# Shaping a minibinder against the ATP synthase epsilon chain

The target is the ATP synthase epsilon chain from Acidobacteriota.

Target sequence: MPERIHLEVVTPERKVFEADVERVEVPGLDGELGILPGHTELVSLLKPAGLLTYHIGNDTGEMAISDGFVEVSADRVTVLANKATRPEDIDLPRALRTKEQAEQQMQRALADPDADIGRAAVELERASFEVQIAERSR

Starting binder: DKRRKDIIREYLLKKIRRVFRTLRRRFGLSPSEEKEFLRRVRDALEESGDDDDDPKALWDAFSAFLKSVLERVQ

Predicted complex (target, then binder):
């Protein structure tokens, strides 16, 4: 069995990250997916917001992933995401403003019987997650 | 800019083809479902209007199609 699997993280704007890793963990809709070299093939949706973690030796890396998919083949893992940001690169003041806006939108949606509460809740979840991850990495 | 977008678009197409191969083998993707994807891509590019080669438009079309397929087979 190979000791490493090739990980690529891609958004519509760029290839964000590429490396041979020993393990990658992705935030699958049904729970965390741990992918090792030789993993069976799959394609799966990821959570609207979640943390990708990869391991190379004793080192680990993390990325906040939004609206993504994972494709696994025998020697390669590709994460396709609308957004992928390292925790240290998250602009915390901006993330806090976005969360505040999402909270206000949720309050308006709760007060309006015609509002799409589901969409407001997802947007609040994304914003809350981004703040959580940025604060954790300080 | 345009050259960078072309490179990313071709890279996404390469990954999309790989995903289709896995979908055919593991989820039984049919020729009609593949035709539907191509239709969705065409419609998304026509709606964008400004940049037929925009990787974001391709991503949005692919993402919507993949979600619909995975929801069907779940």
């Amino acid at each position: 069995m190979p000791e490493r699997i090739h990980l690529e993280v891609v958004t519509p704007e760029r290839k964000v990250f590429e490396a041979d890793v020993e393990r990658v963990e992705v935030p699958g809709l049904d729970g965390e997916l741990g992918i090792l070299p030789g993993h069976t093939e799959l394609v799966s949706l990821l959570k609207p917001a979640g943390l990708l973690t990869y391991h190379i030796g004793n080192d680990t890396g993390e990325m906040a992933i939004s609206d993504g998919f994972v494709e696994v083949s025998a020697d390669r893992v590709t994460v396709l995401a609308n957004k992928a940001t390292r925790p240290e690169d998250i602009d915390l003041p901006r993330a806090l403003r976005t969360k505040e806006q999402a909270e206000q939108q949720m309050q308006r949606a709760l007060a309006d019987p015609d509002a799409d509460i589901g969409r407001a809740a997802v947007e609040l979840e994304r914003a809350s997650f981004e703040v959580q991850i940025a604060e954790r990495s300080r | 800019d345009k050259r960078r977008k072309d490179i990313i678009r071709e890279y996404l197409l390469k990954k999309i083809r790989r995903v289709f191969r896995t979908l055919r083998r593991r989820f039984g993707l049919s020729p009609s479902e593949e035709k539907e994807f191509l239709r969705r891509v065409r419609d998304a590019l026509e709606e964008s209007g400004d940049d037929d080669d925009d990787p974001k438009a391709l991503w949005d079309a692919f993402s919507a199609f993949l979600k619909s397929v995975l929801e069907r087979v779940q």

Every structure and outcome here comes from comparing computed models, and none has been measured.

## The first helix and the target's strands

Q: How would you categorise the binder substitution Y11H: affinity-enhancing, affinity-reducing or affinity-neutral?

A: Affinity-neutral, by prediction, so the starting design remains the incumbent. Tyr11, on the binder's first helix, hydrogen-bonds to target Glu8 and lies against Glu8, Val10 and Lys15. The smaller histidine only grazes target Lys15. Binder Arg18 gains a salt bridge to Glu8, which may offset the loss.

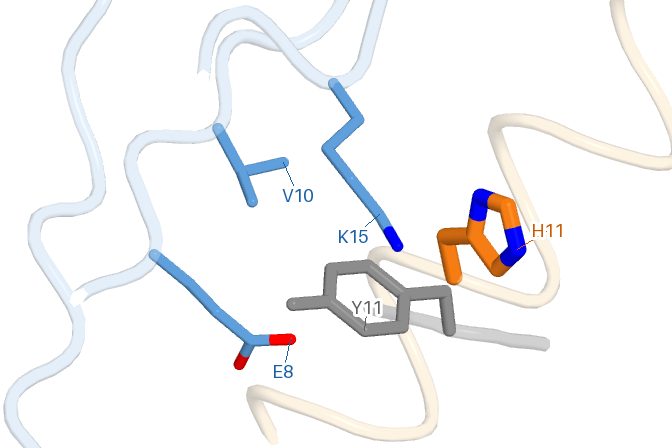
Y11H is shown near target Glu8, Val10 and Lys15, with the old side chain gray, the new one orange and target residues blue. Throughout, dashed lines are the polar contacts of just the one model drawn; the text follows the consensus of the predictions, so the two can differ.

Q: Does Y11W hurt binding?

A: No, predicted binding is essentially unchanged, and the incumbent stays. Tryptophan still covers target Val10 and Lys15 but gives up the hydrogen bond to Glu8, which again pairs with binder Arg18. Neither the tyrosine's hydroxyl nor its exact size seems essential.

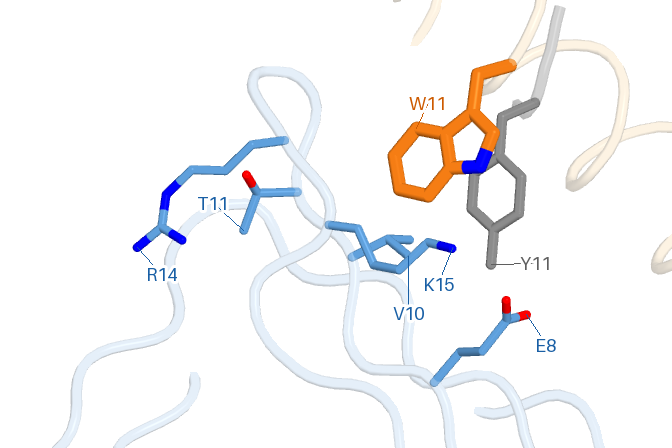
Y11W is shown with target Glu8, Val10, Arg14 and Lys15.

Q: Is there any binding benefit from K15I?

A: Yes, a predicted benefit, and this becomes the incumbent. The binder's Lys15 forms a salt bridge with target Glu8 and touches Thr78, but also sits near the positive Arg76. Isoleucine rests on target Val10, Thr78 and Leu80, while binder Arg18 takes over Glu8 and hydrogen-bonds to Thr78. The gain probably comes from covering a largely nonpolar patch and removing a repulsion, with the target's glutamate still paired.

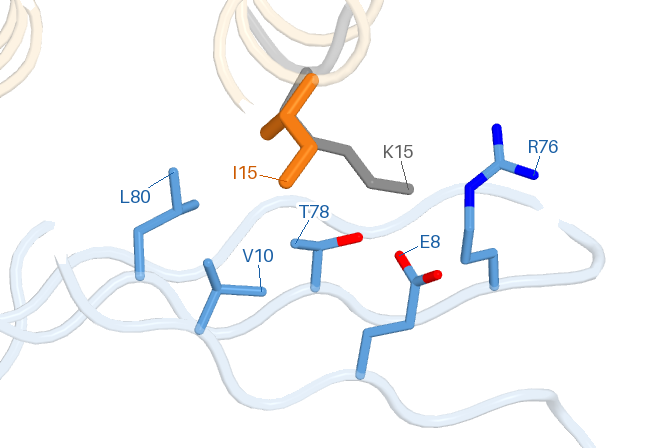
K15I is shown among target Glu8, Val10, Arg76, Thr78 and Leu80.

## Across the first and third helices

Q: Which label fits T22I+W59F: beneficial, detrimental or neutral?

A: Beneficial in the model, and both substitutions are kept. On the first helix, Thr22 touches target Leu42 and Val43 and hydrogen-bonds to Glu71. Isoleucine trades that bond for nonpolar contact with Glu41, Val43 and Glu71. On the third helix, Phe59 keeps the tryptophan's contacts with target Pro12, Leu80 and Ala81, and exchanges Val10 and Thr11 for Gly68 and Asn82. The smaller ring may fit better, but the credit cannot be divided.

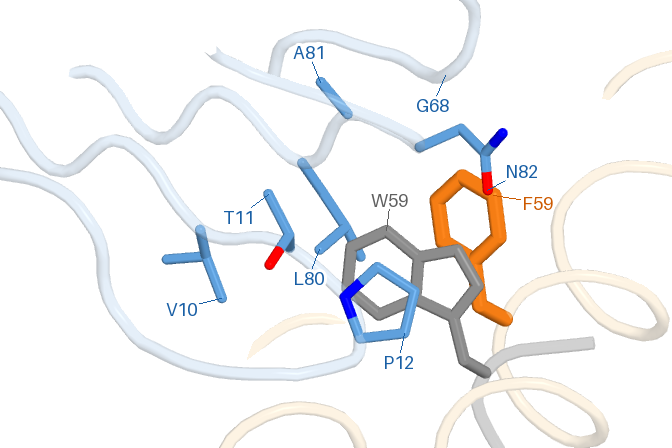
W59F is shown with target Pro12, Gly68, Leu80, Ala81 and Asn82.

Q: How would you categorise L12P+V19L+R26K?

A: Strongly affinity-reducing, by prediction, so the incumbent stands. In the incumbent, Leu12 touches target Leu80, Val19 sits on Val43, Phe69 and Glu71, and Arg26 hydrogen-bonds to the backbone of Glu41. The variant cannot be placed reliably, so its contacts are unknown. Proline is a natural suspect because it disrupts helices, though the other two substitutions may contribute.

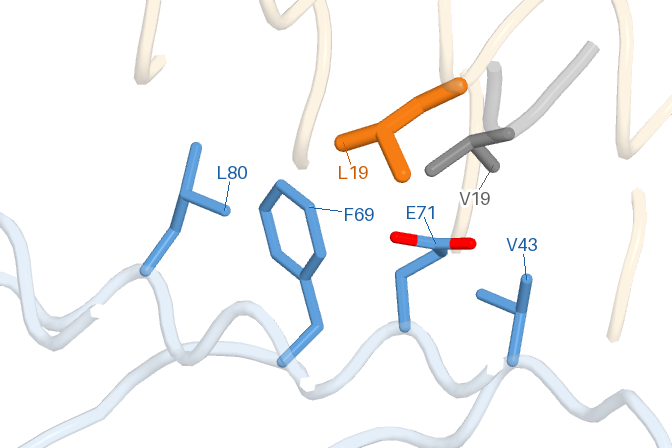
V19L is shown with target Val43, Phe69, Glu71 and Leu80.

Q: Does K56L+F59I hurt binding?

A: Yes, it is predicted to hurt, and the pair is dropped. On the third helix, Leu56 still touches target Pro12 but cannot make the lysine's hydrogen bond to Asn82, which binder Asp60 picks up. Ile59 reaches only Pro12 and Leu80, losing Gly68, Ala81 and Asn82. A branched side chain may cover too little of the surface that the ring spans.

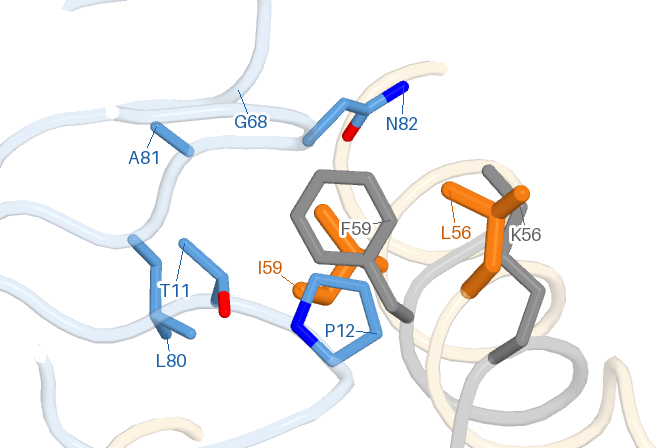
K56L+F59I is shown with target Pro12, Gly68, Leu80, Ala81 and Asn82.

Q: Is there any binding benefit from Y11R+F59S?

A: None. It is a large predicted liability and is discarded. The pair removes Tyr11 from target Glu8, Val10 and Lys15, and Phe59 from its site around Pro12 and Leu80. No trustworthy arrangement of the complex emerges. Since position 11 has tolerated other changes, small, polar Ser59 is the likelier cause, although Arg11 would also bring positive charge near target Lys15.

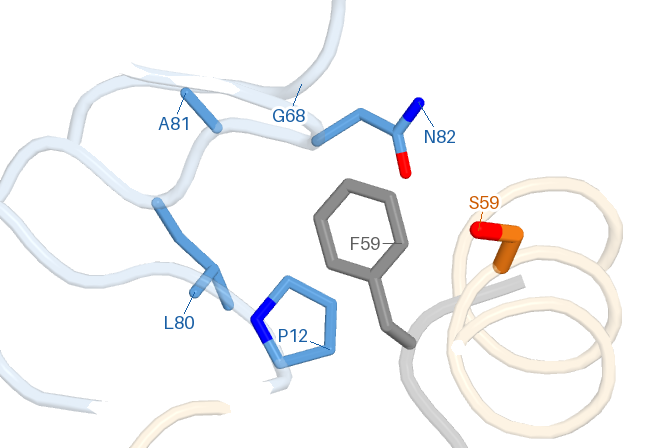
F59S, laid onto the earlier design's pose, is shown with target Pro12, Gly68, Leu80, Ala81 and Asn82.

Q: Is Y11L+V19A beneficial, detrimental or neutral?

A: Neutral in the model, so the incumbent is unchanged. Leu11 keeps contact with target Val10 and Lys15 without the hydrogen bond to Glu8. Ala19 loses the valine's packing against target Val43, Phe69 and Glu71, but makes a backbone hydrogen bond to Glu71. Both substitutions may be tolerated, or their effects may cancel.

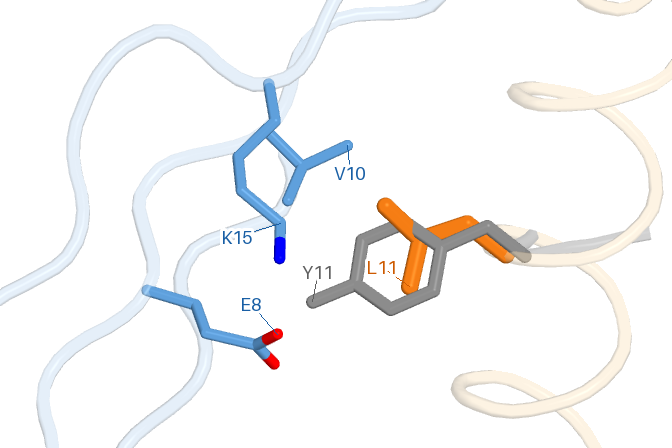
Y11L is shown with target Glu8, Val10 and Lys15.

Q: How would you categorise F59I+K67A+L70D?

A: Affinity-reducing, by prediction, and none is kept. All three lie on the third helix. Of the ring's target contacts, Ile59 retains only Pro12. Lys67 and Leu70 both lean on target Leu45, whereas Ala67 hardly reaches it and Asp70 sits near the target's negative Asp30. Lost packing and charge repulsion could both contribute.

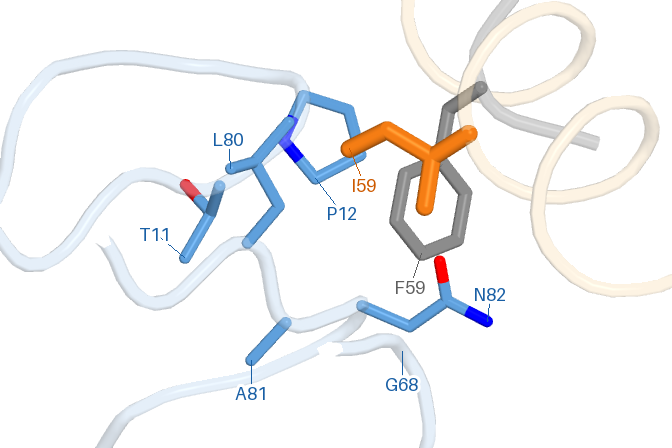
F59I is shown with target Pro12, Gly68, Leu80, Ala81 and Asn82.

Q: Does I8M+F62M hurt binding?

A: No, it is predicted to help, and it becomes the incumbent. Ile8, early in the first helix, touches target Arg14, and the longer methionine reaches Glu13 as well. On the third helix, Met62 lies against target Phe69 as the phenylalanine does. Flexible side chains may settle better here, but neither substitution is tested alone.

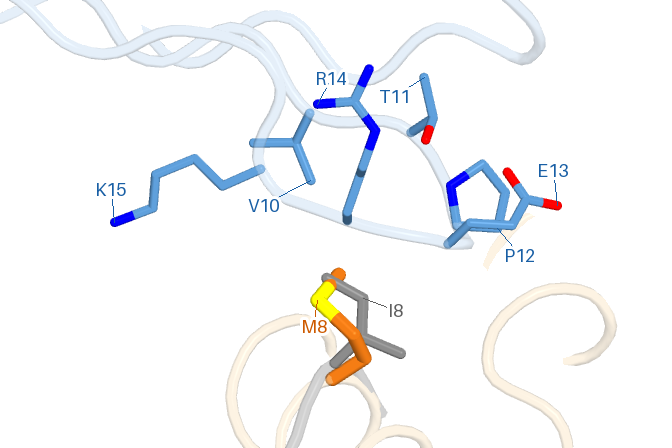
I8M is shown with target Pro12, Glu13, Arg14 and Lys15.

Q: Is there any binding benefit from R18Q+R25V+P55L?

A: None. It is a large predicted liability, and the incumbent holds. Binder Arg18, despite lying near target Arg76, forms a salt bridge with Glu71 and a hydrogen bond to Thr78. Glutamine merely touches Glu71. Val25 loses the arginine's salt bridge to target Glu41 and finds no lasting partner. Leu55 touches target Pro12, as the proline does. Losing both charge pairs is the most plausible explanation.

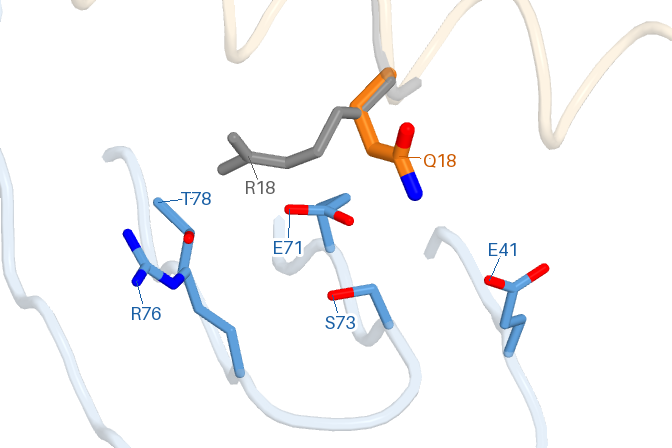
R18Q is shown with target Glu41, Glu71, Arg76 and Thr78.

Q: Is I15F+V19Y beneficial, detrimental or neutral?

A: Severely detrimental in the model, and the pair is set aside. Ile15 sits on target Thr78 and Leu80, and Val19, one turn along, on Val43, Phe69 and Glu71. With rings at both positions, the model finds no convincing way to seat the binder. Their bulk probably keeps the helix from lying against the strands.

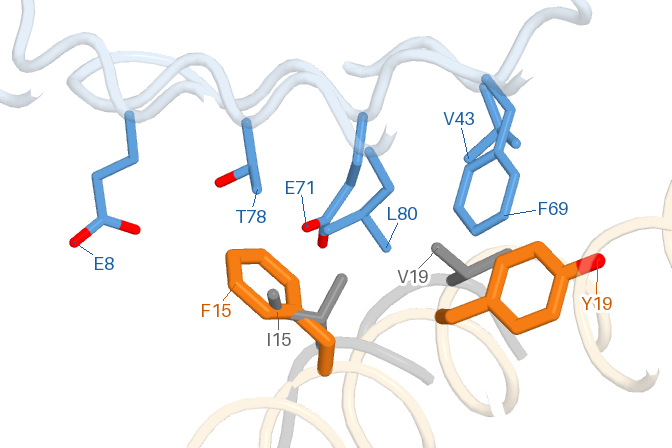
I15F+V19Y is shown with target Val43, Phe69, Glu71, Thr78 and Leu80.

Q: How would you categorise Y11L+L12V+D43E?

A: Affinity-enhancing, by prediction, and all three pass into the new incumbent. Leu11 keeps target Val10 but leaves Glu8 and Lys15, and Val12 only brushes target Leu80, where the leucine rests. Binder position 43, on the second helix, has no lasting target contact with either side chain. Binder Ile15 regains target Val10, but the contacts do little to explain the improvement.

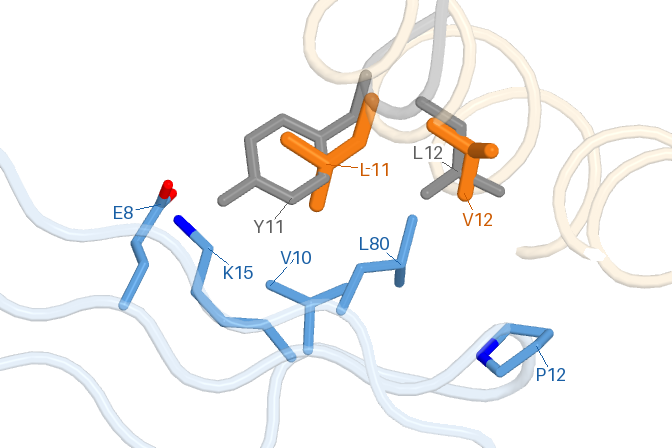
Y11L+L12V is shown with target Glu8, Val10, Lys15 and Leu80.

## The third helix and the interface's edges

Q: Does F27Y+K67R hurt binding?

A: No, predicted binding is essentially unchanged, and the incumbent stays. Position 27, on the first helix, makes no sustained target contact with either ring. Arg67 lies against target Leu45 just as the lysine does.

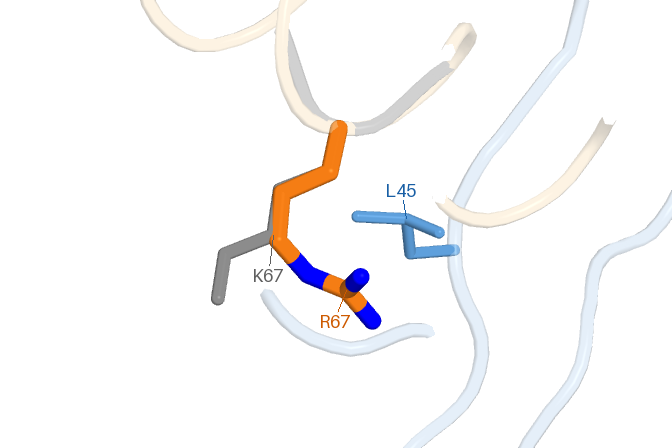
K67R is shown beside target Leu45.

Q: Is there any binding benefit from S63L?

A: None. It is a predicted liability and is dropped. Ser63, on the third helix, only skims target Leu45 and Phe69. Leucine presses against target Gly68, and binder Leu66 loses its contact with Leu45. The added bulk may nudge the helix out of place, so a nonpolar side chain is no guarantee of a better fit.

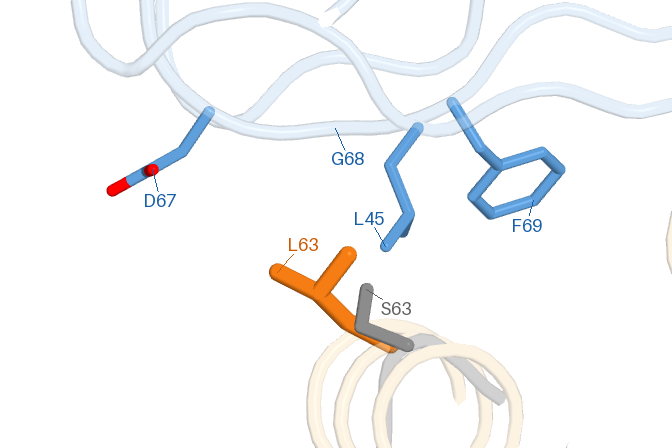
S63L is shown with target Leu45, Asp67, Gly68 and Phe69.

Q: Is K67R alone beneficial, detrimental or neutral?

A: Neutral in the model, so Lys67 stays. Both side chains touch target Leu45, presumably through their hydrocarbon stems, which would make the type of charged tip unimportant.

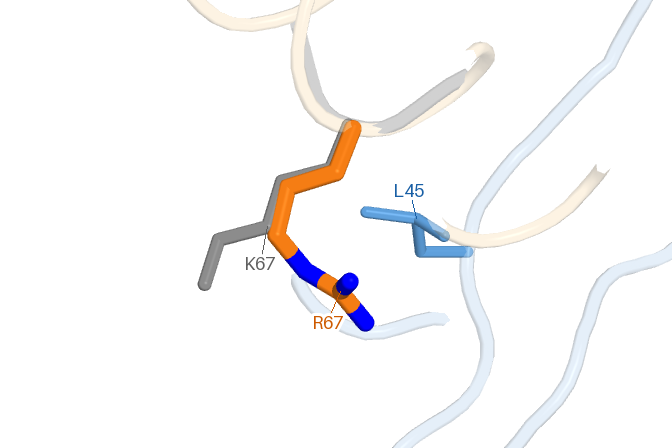
K67R is shown with target Leu45.

Q: How would you categorise K56Q+V73L?

A: Affinity-reducing, by prediction, and neither is kept. Gln56 preserves the lysine's contact with target Pro12 and its hydrogen bond to Asn82. Position 73, at the end of the third helix, stays clear of the target either way. The contacts do not explain the loss.

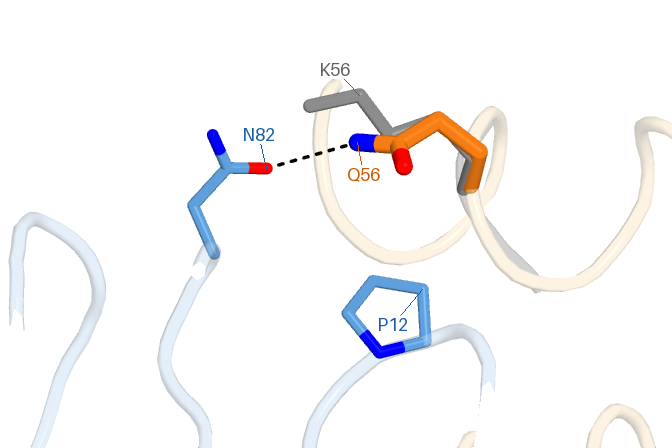
K56Q is shown with target Pro12 and Asn82.

## The whole interface

The best design overall carries I8M+Y11L+L12V+K15I+T22I+D43E+W59F+F62M. It is predicted to bind far better than the starting design, with a confidently modelled interface.

Final binder: DKRRKDIMRELVLKIIRRVFRILRRRFGLSPSEEKEFLRRVREALEESGDDDDDPKALFDAMSAFLKSVLERVQ

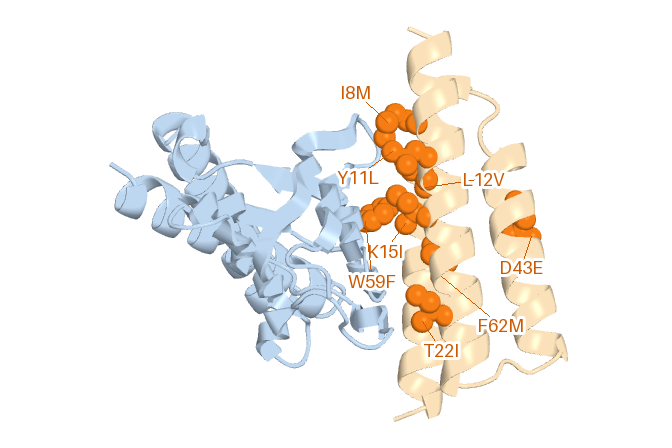
The final complex is shown with the target pale blue, the binder pale orange and the side chains that differ from the start as orange spheres.

The predictions favor compact nonpolar side chains along the binder's first helix: Ile15 over target Val10 and Thr78, and Val19 and Ile22 around Val43. The clearest evidence is for Ile15, which helps on its own. Beside these, they favor positive charges, with binder Arg18 paired to target Glu8 and Glu71, and binder Arg25 to Glu41. Position 11 accepts several uncharged side chains, and Met8 reaches the target's Glu13 and Arg14.

On the third helix, they favor an aromatic ring at 59, with phenylalanine spanning target Pro12, Leu80 and their neighbours. Binder Met62, Leu66 and Leu70 cover the target's nonpolar Val43, Leu45 and Phe69. Position 67 takes lysine or arginine, position 63 does better small, and Lys56 is worth keeping, though its replacements are never tested alone.

The predictions disfavor leucine at binder position 63. On the less direct evidence of combined substitutions, they also disfavor proline within the first helix, rings at both 15 and 19, isoleucine or serine at 59, an acid at 70 near target Asp30, and removing the arginines that meet the target's glutamates.